The target was a tyrosine-protein phosphatase from Enterobacterales.

Target sequence: MINCRRVKCGNVSFFRTSLSYSSGKAFPTTLDVLVDFRGRTAAEALFPFAKNIVHMPMDTVGESYRRSLNPTIGELVEFYIEIVDKHRVEFSKLFGIVASTPVVGFGCYFGKDRTGIASYLLARKFNATIDNIILDYTRSEYELRKNIDLFSAHWLKRNISKENYMRRLICPTQAIQSLDHYLAQRYGGIDYYLDKQLIV

Starting nanobody, numbered sequentially along its chain: QVQLQESGGGLVQAGGSLRLSCAVSGISFPPNFMYWYRQAPGKQRELVAIIKIDGGAAYADSAKGRFTISRDNTKNTVYLQMDNLKPEDTAVYYCNAQYKGKEYWGQGTQVTVSS

All structures and binding outcomes here were computed, and none was measured in the lab.

## Candidate 1: Q98L and G101K

Both edits fell in the nanobody's CDR3 loop. Q98L replaced a glutamine resting against target I97, and G101K replaced a glycine that only grazed target D32, V33, N52 and S100.

The modelled interaction got much stronger, and both edits were kept. K101 formed a salt bridge with target D32, pressed against D32 and P102, and made a backbone hydrogen bond to N52. L98 offered target I97 a nonpolar partner, while binder Y37 lost its packing against target K93. The new charge pair and better hydrophobic match may both have helped, but their effects were not separated.

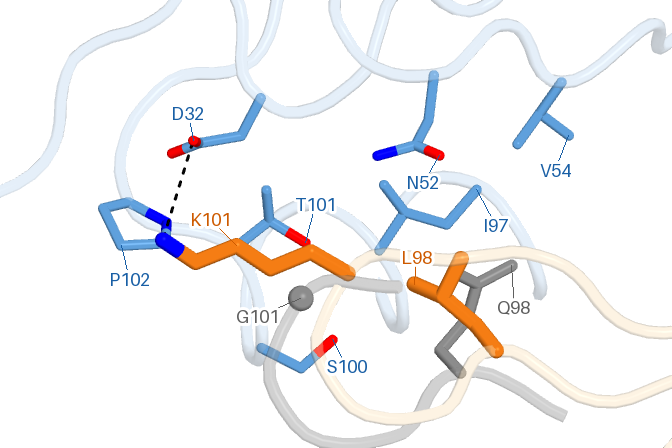
G101K and Q98L near target D32, N52, I97 and P102, with old side chains gray, new ones orange and target residues blue. Dashes in these pictures mark polar contacts in a single prediction; the text goes by what most predictions agree on, which may be fewer bonds.

## Candidate 2: I50V, L98I and K102G

I50V shortened a CDR2 side chain nestled against target V89, S92 and K93. In CDR3, L98I and K102G changed residues touching target I97 and N52, respectively.

This candidate ranked far worse than the best design so far. I98 reached target K93 as well as I97, and binder L47 picked up target E90, but V50 and G102 kept only faint contacts. Those losses probably outweighed the gains.

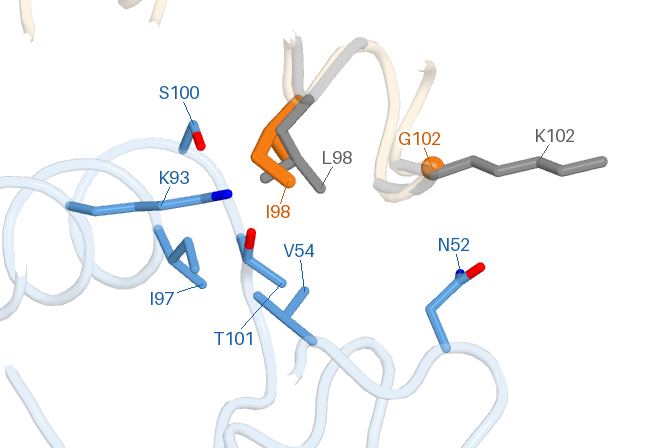
L98I and K102G beside target N52, K93 and I97.

## Candidate 3: I50T and A57R

Within CDR2, I50T replaced the isoleucine lying on target V89, S92 and K93, and A57R replaced an alanine that brushed target I199.

The pair scored below the best design so far. T50 only skimmed target S92 and I199, and R57 added no firm contact, though binder F33 settled against I199. Smaller, polar threonine likely fitted this patch less well than isoleucine.

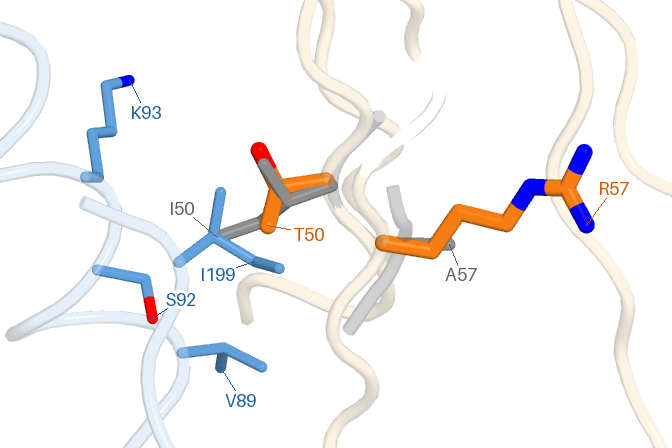
I50T and A57R with target V89, S92, K93 and I199.

## Candidate 4: I50V, G56L and E103K

I50V again trimmed the side chain on target V89, S92 and K93, while G56L enlarged a CDR2 residue at the edge of target I199. In CDR3, E103K replaced a glutamate that lay against target V54 and formed a salt bridge with K93.

The candidate ranked far worse, with no reliable binding arrangement predicted. Putting a positive charge opposite target K93 plausibly turned attraction into repulsion, although the other edits may have contributed.

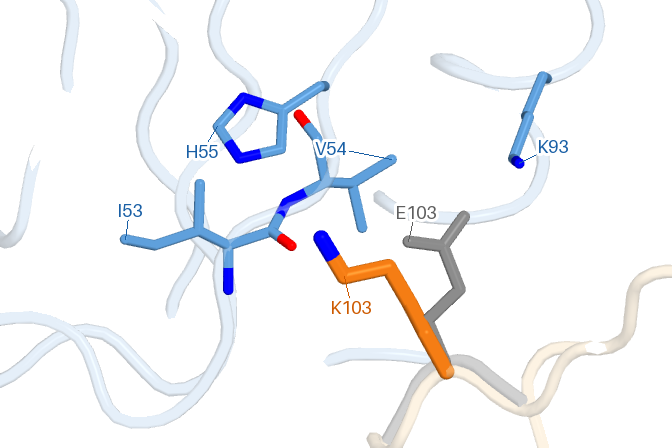
E103K overlaid on the earlier design's pose, near target V54 and K93.

## Candidate 5: Y35L and Y59M

Y35L removed a CDR1 ring that leaned on target K93. Y59M changed a CDR2 tyrosine in marginal contact with target V89.

The modelled interaction became much weaker, and the nanobody's placement was uncertain. A flat ring can support the hydrocarbon stretch of a lysine, so losing Y35 was a reasonable suspect, but it was not edited alone.

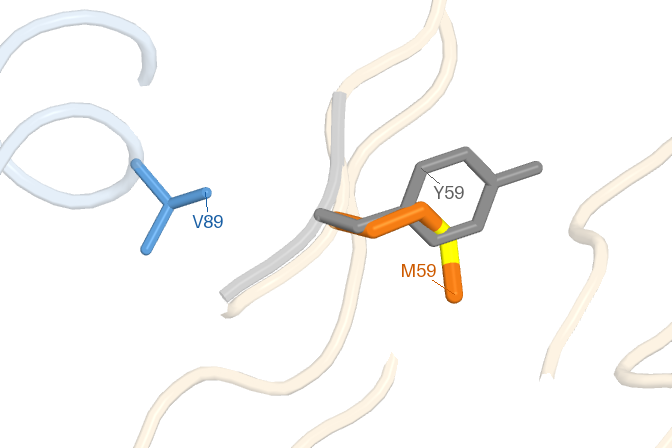
Y59M beside target V89, laid onto the earlier design's pose.

## Candidate 6: Y59H and E103R

Y59H altered the same tyrosine bordering target V89. E103R reversed the charge of the glutamate that met target V54 and K93.

This version scored far below the best design so far and adopted a different pose. There, R103 formed a salt bridge with target E75, and H59 made a backbone hydrogen bond to target H181. Arginine probably suited the original spot beside K93 poorly, and the new contacts did not compensate.

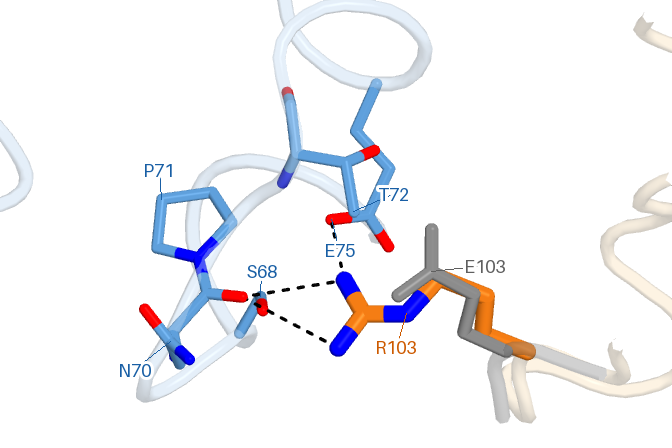
E103R near target T72 and E75, with the old binder laid onto the new pose.

## Candidate 7: F33R, Y35W and G56R

In CDR1, F33R replaced the ring covering target G96, and Y35W enlarged the ring against target K93. G56R changed the glycine that grazed target I199.

Together they ranked far worse, and no dependable pose emerged. Arginine may have been a poor substitute for an aromatic face over G96, and tryptophan may have crowded K93.

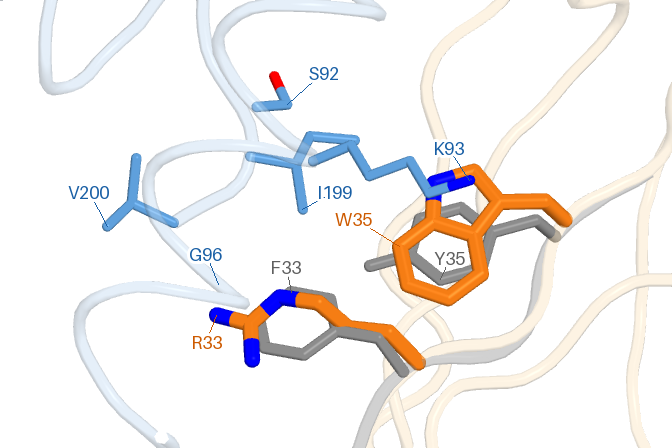
F33R and Y35W with target S92, K93, G96 and I199.

## Candidate 8: N96R and K101W

N96R replaced a CDR3 asparagine hydrogen-bonded to target K93. K101W replaced the lysine engaging target D32, N52 and P102.

The modelled interaction weakened sharply, leaving the new contacts unresolved. Tryptophan could not supply the salt bridge to D32, and arginine would have brought positive charge close to K93. Either could explain the drop.

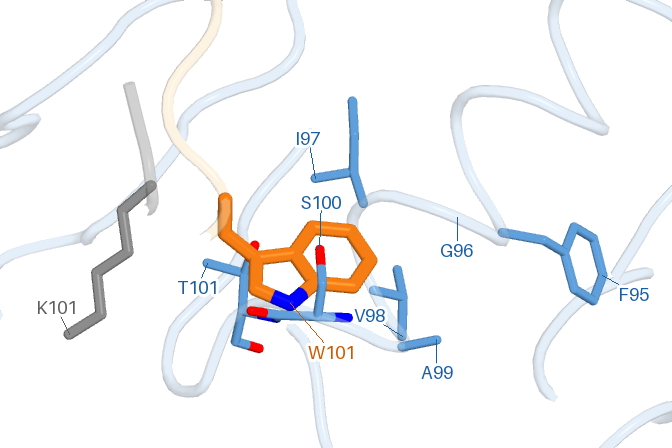
K101W superimposed on the earlier design's pose, with target G96, I97 and S100.

## Candidate 9: N96S and E103R

Both edits changed partners of target K93. N96S shortened its hydrogen-bonding partner, and E103R replaced its salt-bridge partner, which also touched target V54.

The result ranked far worse and could not be placed with confidence. Serine was perhaps too short to reach the lysine, while arginine would be expected to repel it.

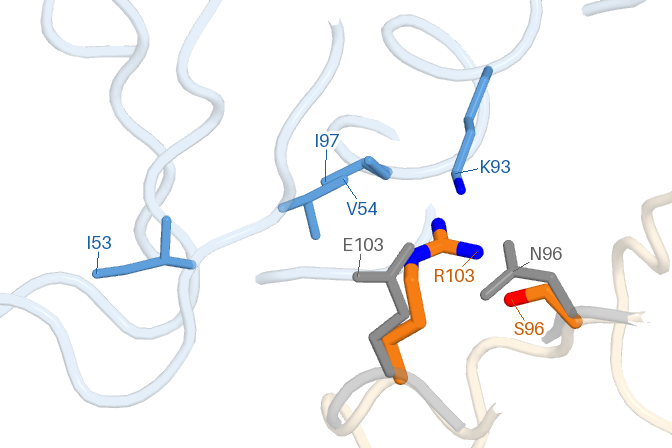
E103R and N96S on the earlier design's pose, near target V54, K93 and I97.

## Candidate 10: I50M and K52V

I50M swapped the branched side chain on target V89, S92 and K93 for a flexible one. K52V replaced a CDR2 lysine that lay along target I199 and hydrogen-bonded to the backbone of V200.

These edits scored far below the best design so far, without a trustworthy pose. Valine lacked both the reach and the hydrogen-bonding tip of lysine, and methionine may have fitted less snugly than isoleucine.

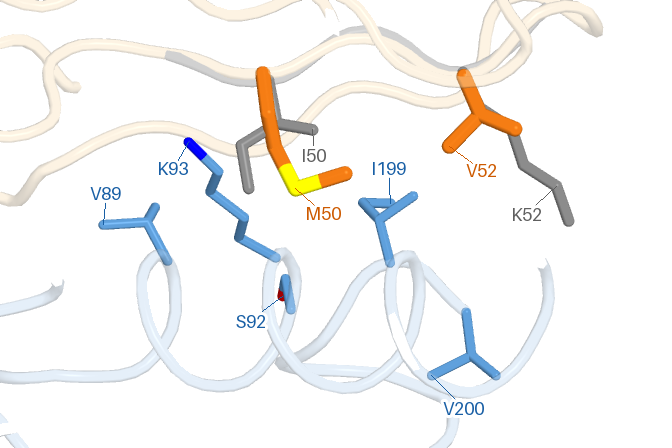
I50M and K52V overlaid on the earlier design's pose, with target V89, K93, I199 and V200.

## Candidate 11: P30L and F33Y

In CDR1, P30L replaced a proline with no consistent target contact, and F33Y added a hydroxyl to the ring over target G96.

The candidate ranked better and became the best design so far. Y33 still covered G96, L30 made no lasting contact, and binder K102 loosened from target N52. These contacts did not explain the gain, which might have come from a change in loop shape or ring polarity.

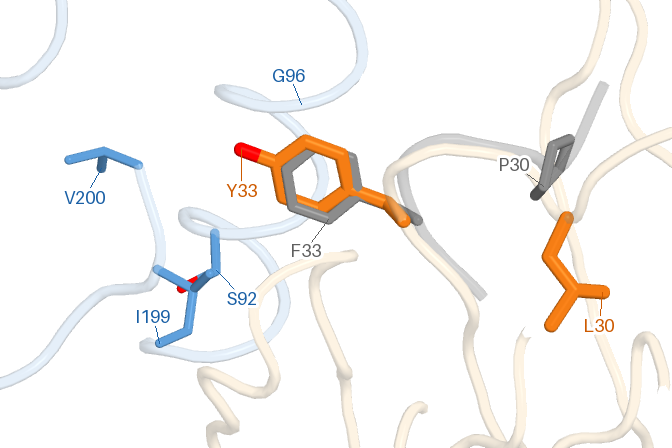
F33Y and P30L with target S92, G96 and I199.

## Candidate 12: Y33N and L98H

Y33N took away the ring on target G96, and L98H replaced the leucine against target I97.

The modelled interaction got much weaker, and the binding geometry was uncertain. Small asparagine and polar histidine were probably ill suited to covering this nonpolar stretch of target helix.

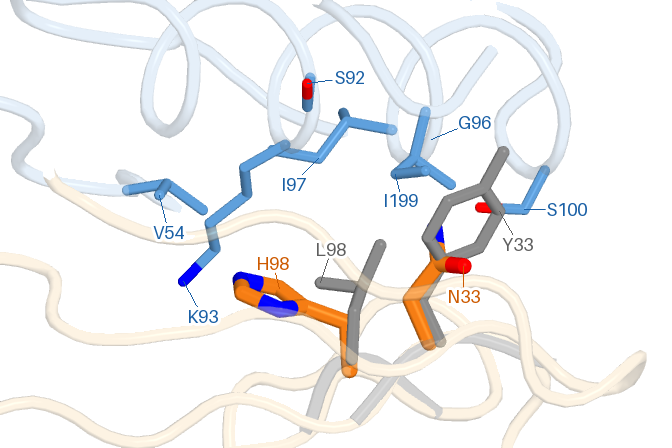
L98H and Y33N laid onto the earlier design's pose, beside target G96 and I97.

## Candidate 13: F29S, G56S and A57T

F29S changed a CDR1 residue without a regular target contact. G56S and A57T added small polar groups to CDR2 positions that lightly touched target I199.

The trio scored above the best design so far and was carried forward. S29 still had no steady partner, and S56 and T57 remained peripheral, but binder I50 now also pressed against I199. The benefit may have been indirect, through a subtle settling of CDR2, and no single edit could be credited.

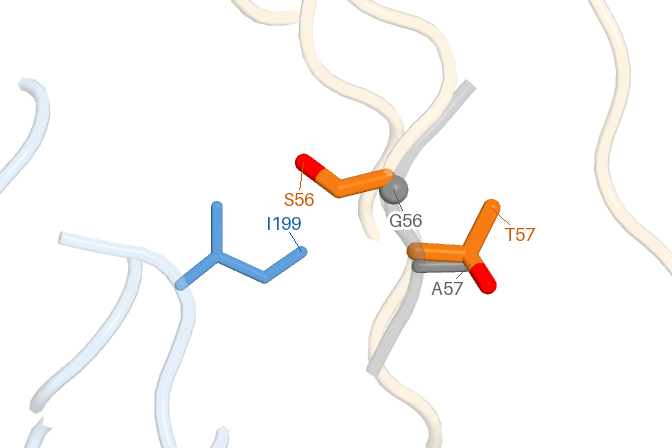
G56S and A57T next to target I199.

## Candidate 14: I50W and K52L

I50W introduced a bulky ring where isoleucine met target V89, S92, K93 and I199. K52L replaced the lysine contacting target I199 and the V200 backbone.

This candidate ranked far worse, and no convincing complex was predicted. Tryptophan likely overfilled the space, and leucine's side chain could not donate the hydrogen bond to V200.

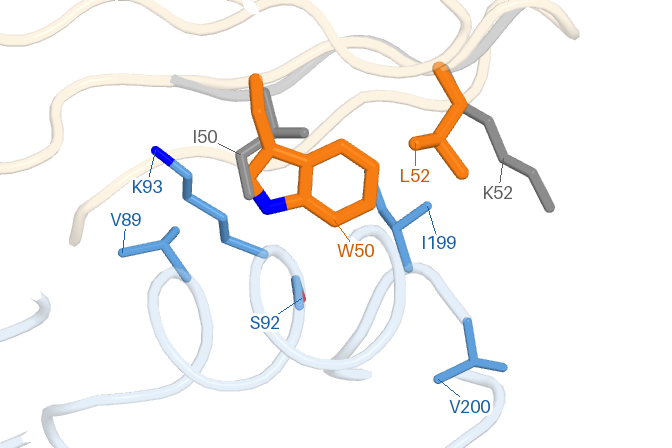
I50W and K52L on the earlier design's pose, among target V89, S92, K93, I199 and V200.

## Candidate 15: Y59F, N96K and K102E

Y59F and K102E altered residues in glancing contact with target V89 and N52, respectively. N96K replaced the asparagine hydrogen-bonded to target K93.

The combination scored far below the best design so far, with its pose left in doubt. Exchanging a hydrogen-bond acceptor for a like charge beside K93 was a plausible cause, though the other edits could not be ruled out.

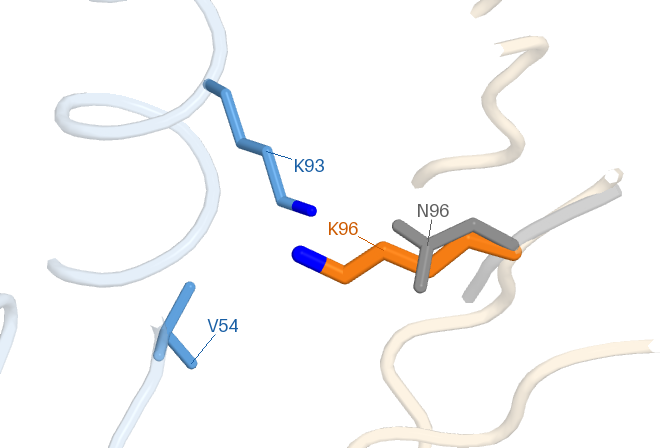
N96K overlaid on the earlier design's pose, near target V54 and K93.

## The final design

Candidate 13 was the best overall and ranked far better than the starting nanobody. It carried F29S, P30L, F33Y, G56S, A57T, Q98L and G101K.

Final sequence: QVQLQESGGGLVQAGGSLRLSCAVSGISSLPNYMYWYRQAPGKQRELVAIIKIDGSTAYADSAKGRFTISRDNTKNTVYLQMDNLKPEDTAVYYCNALYKKKEYWGQGTQVTVSS

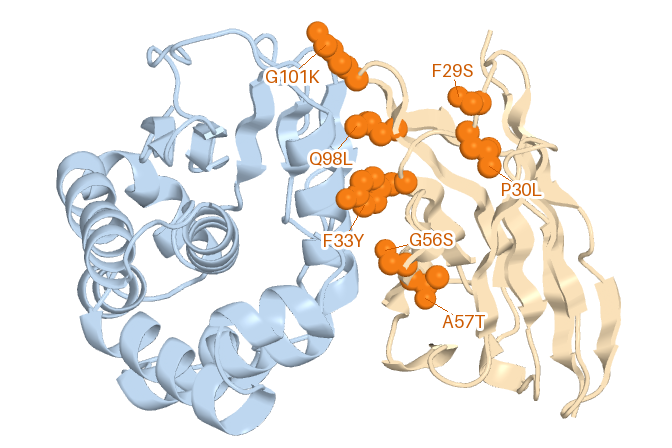
The final complex, with the target pale blue, the binder pale orange and side chains that differ from the start as orange spheres.

## What this target wanted

The predictions favored surrounding target K93 with complementary binder residues: a ring from Y35, hydrogen bonds from Y37 and N96, and a negative charge from E103. Along the same target helix, they favored an aromatic residue at binder position 33, leucine at 98 and isoleucine at 50. Binder lysines at 52 and 101 reached the target's V200 backbone and D32, respectively. In the unedited framework, L47 rested on target V89 and K93, and D61 paired with target R88.

Because edits always came in groups, the lessons for single positions remained inferences. Still, the predictions argued against positive charge at binder positions 96 and 103, reshaping I50 or Y35, losing the ring at 33, and trading K52 or K101 for a hydrophobic side chain.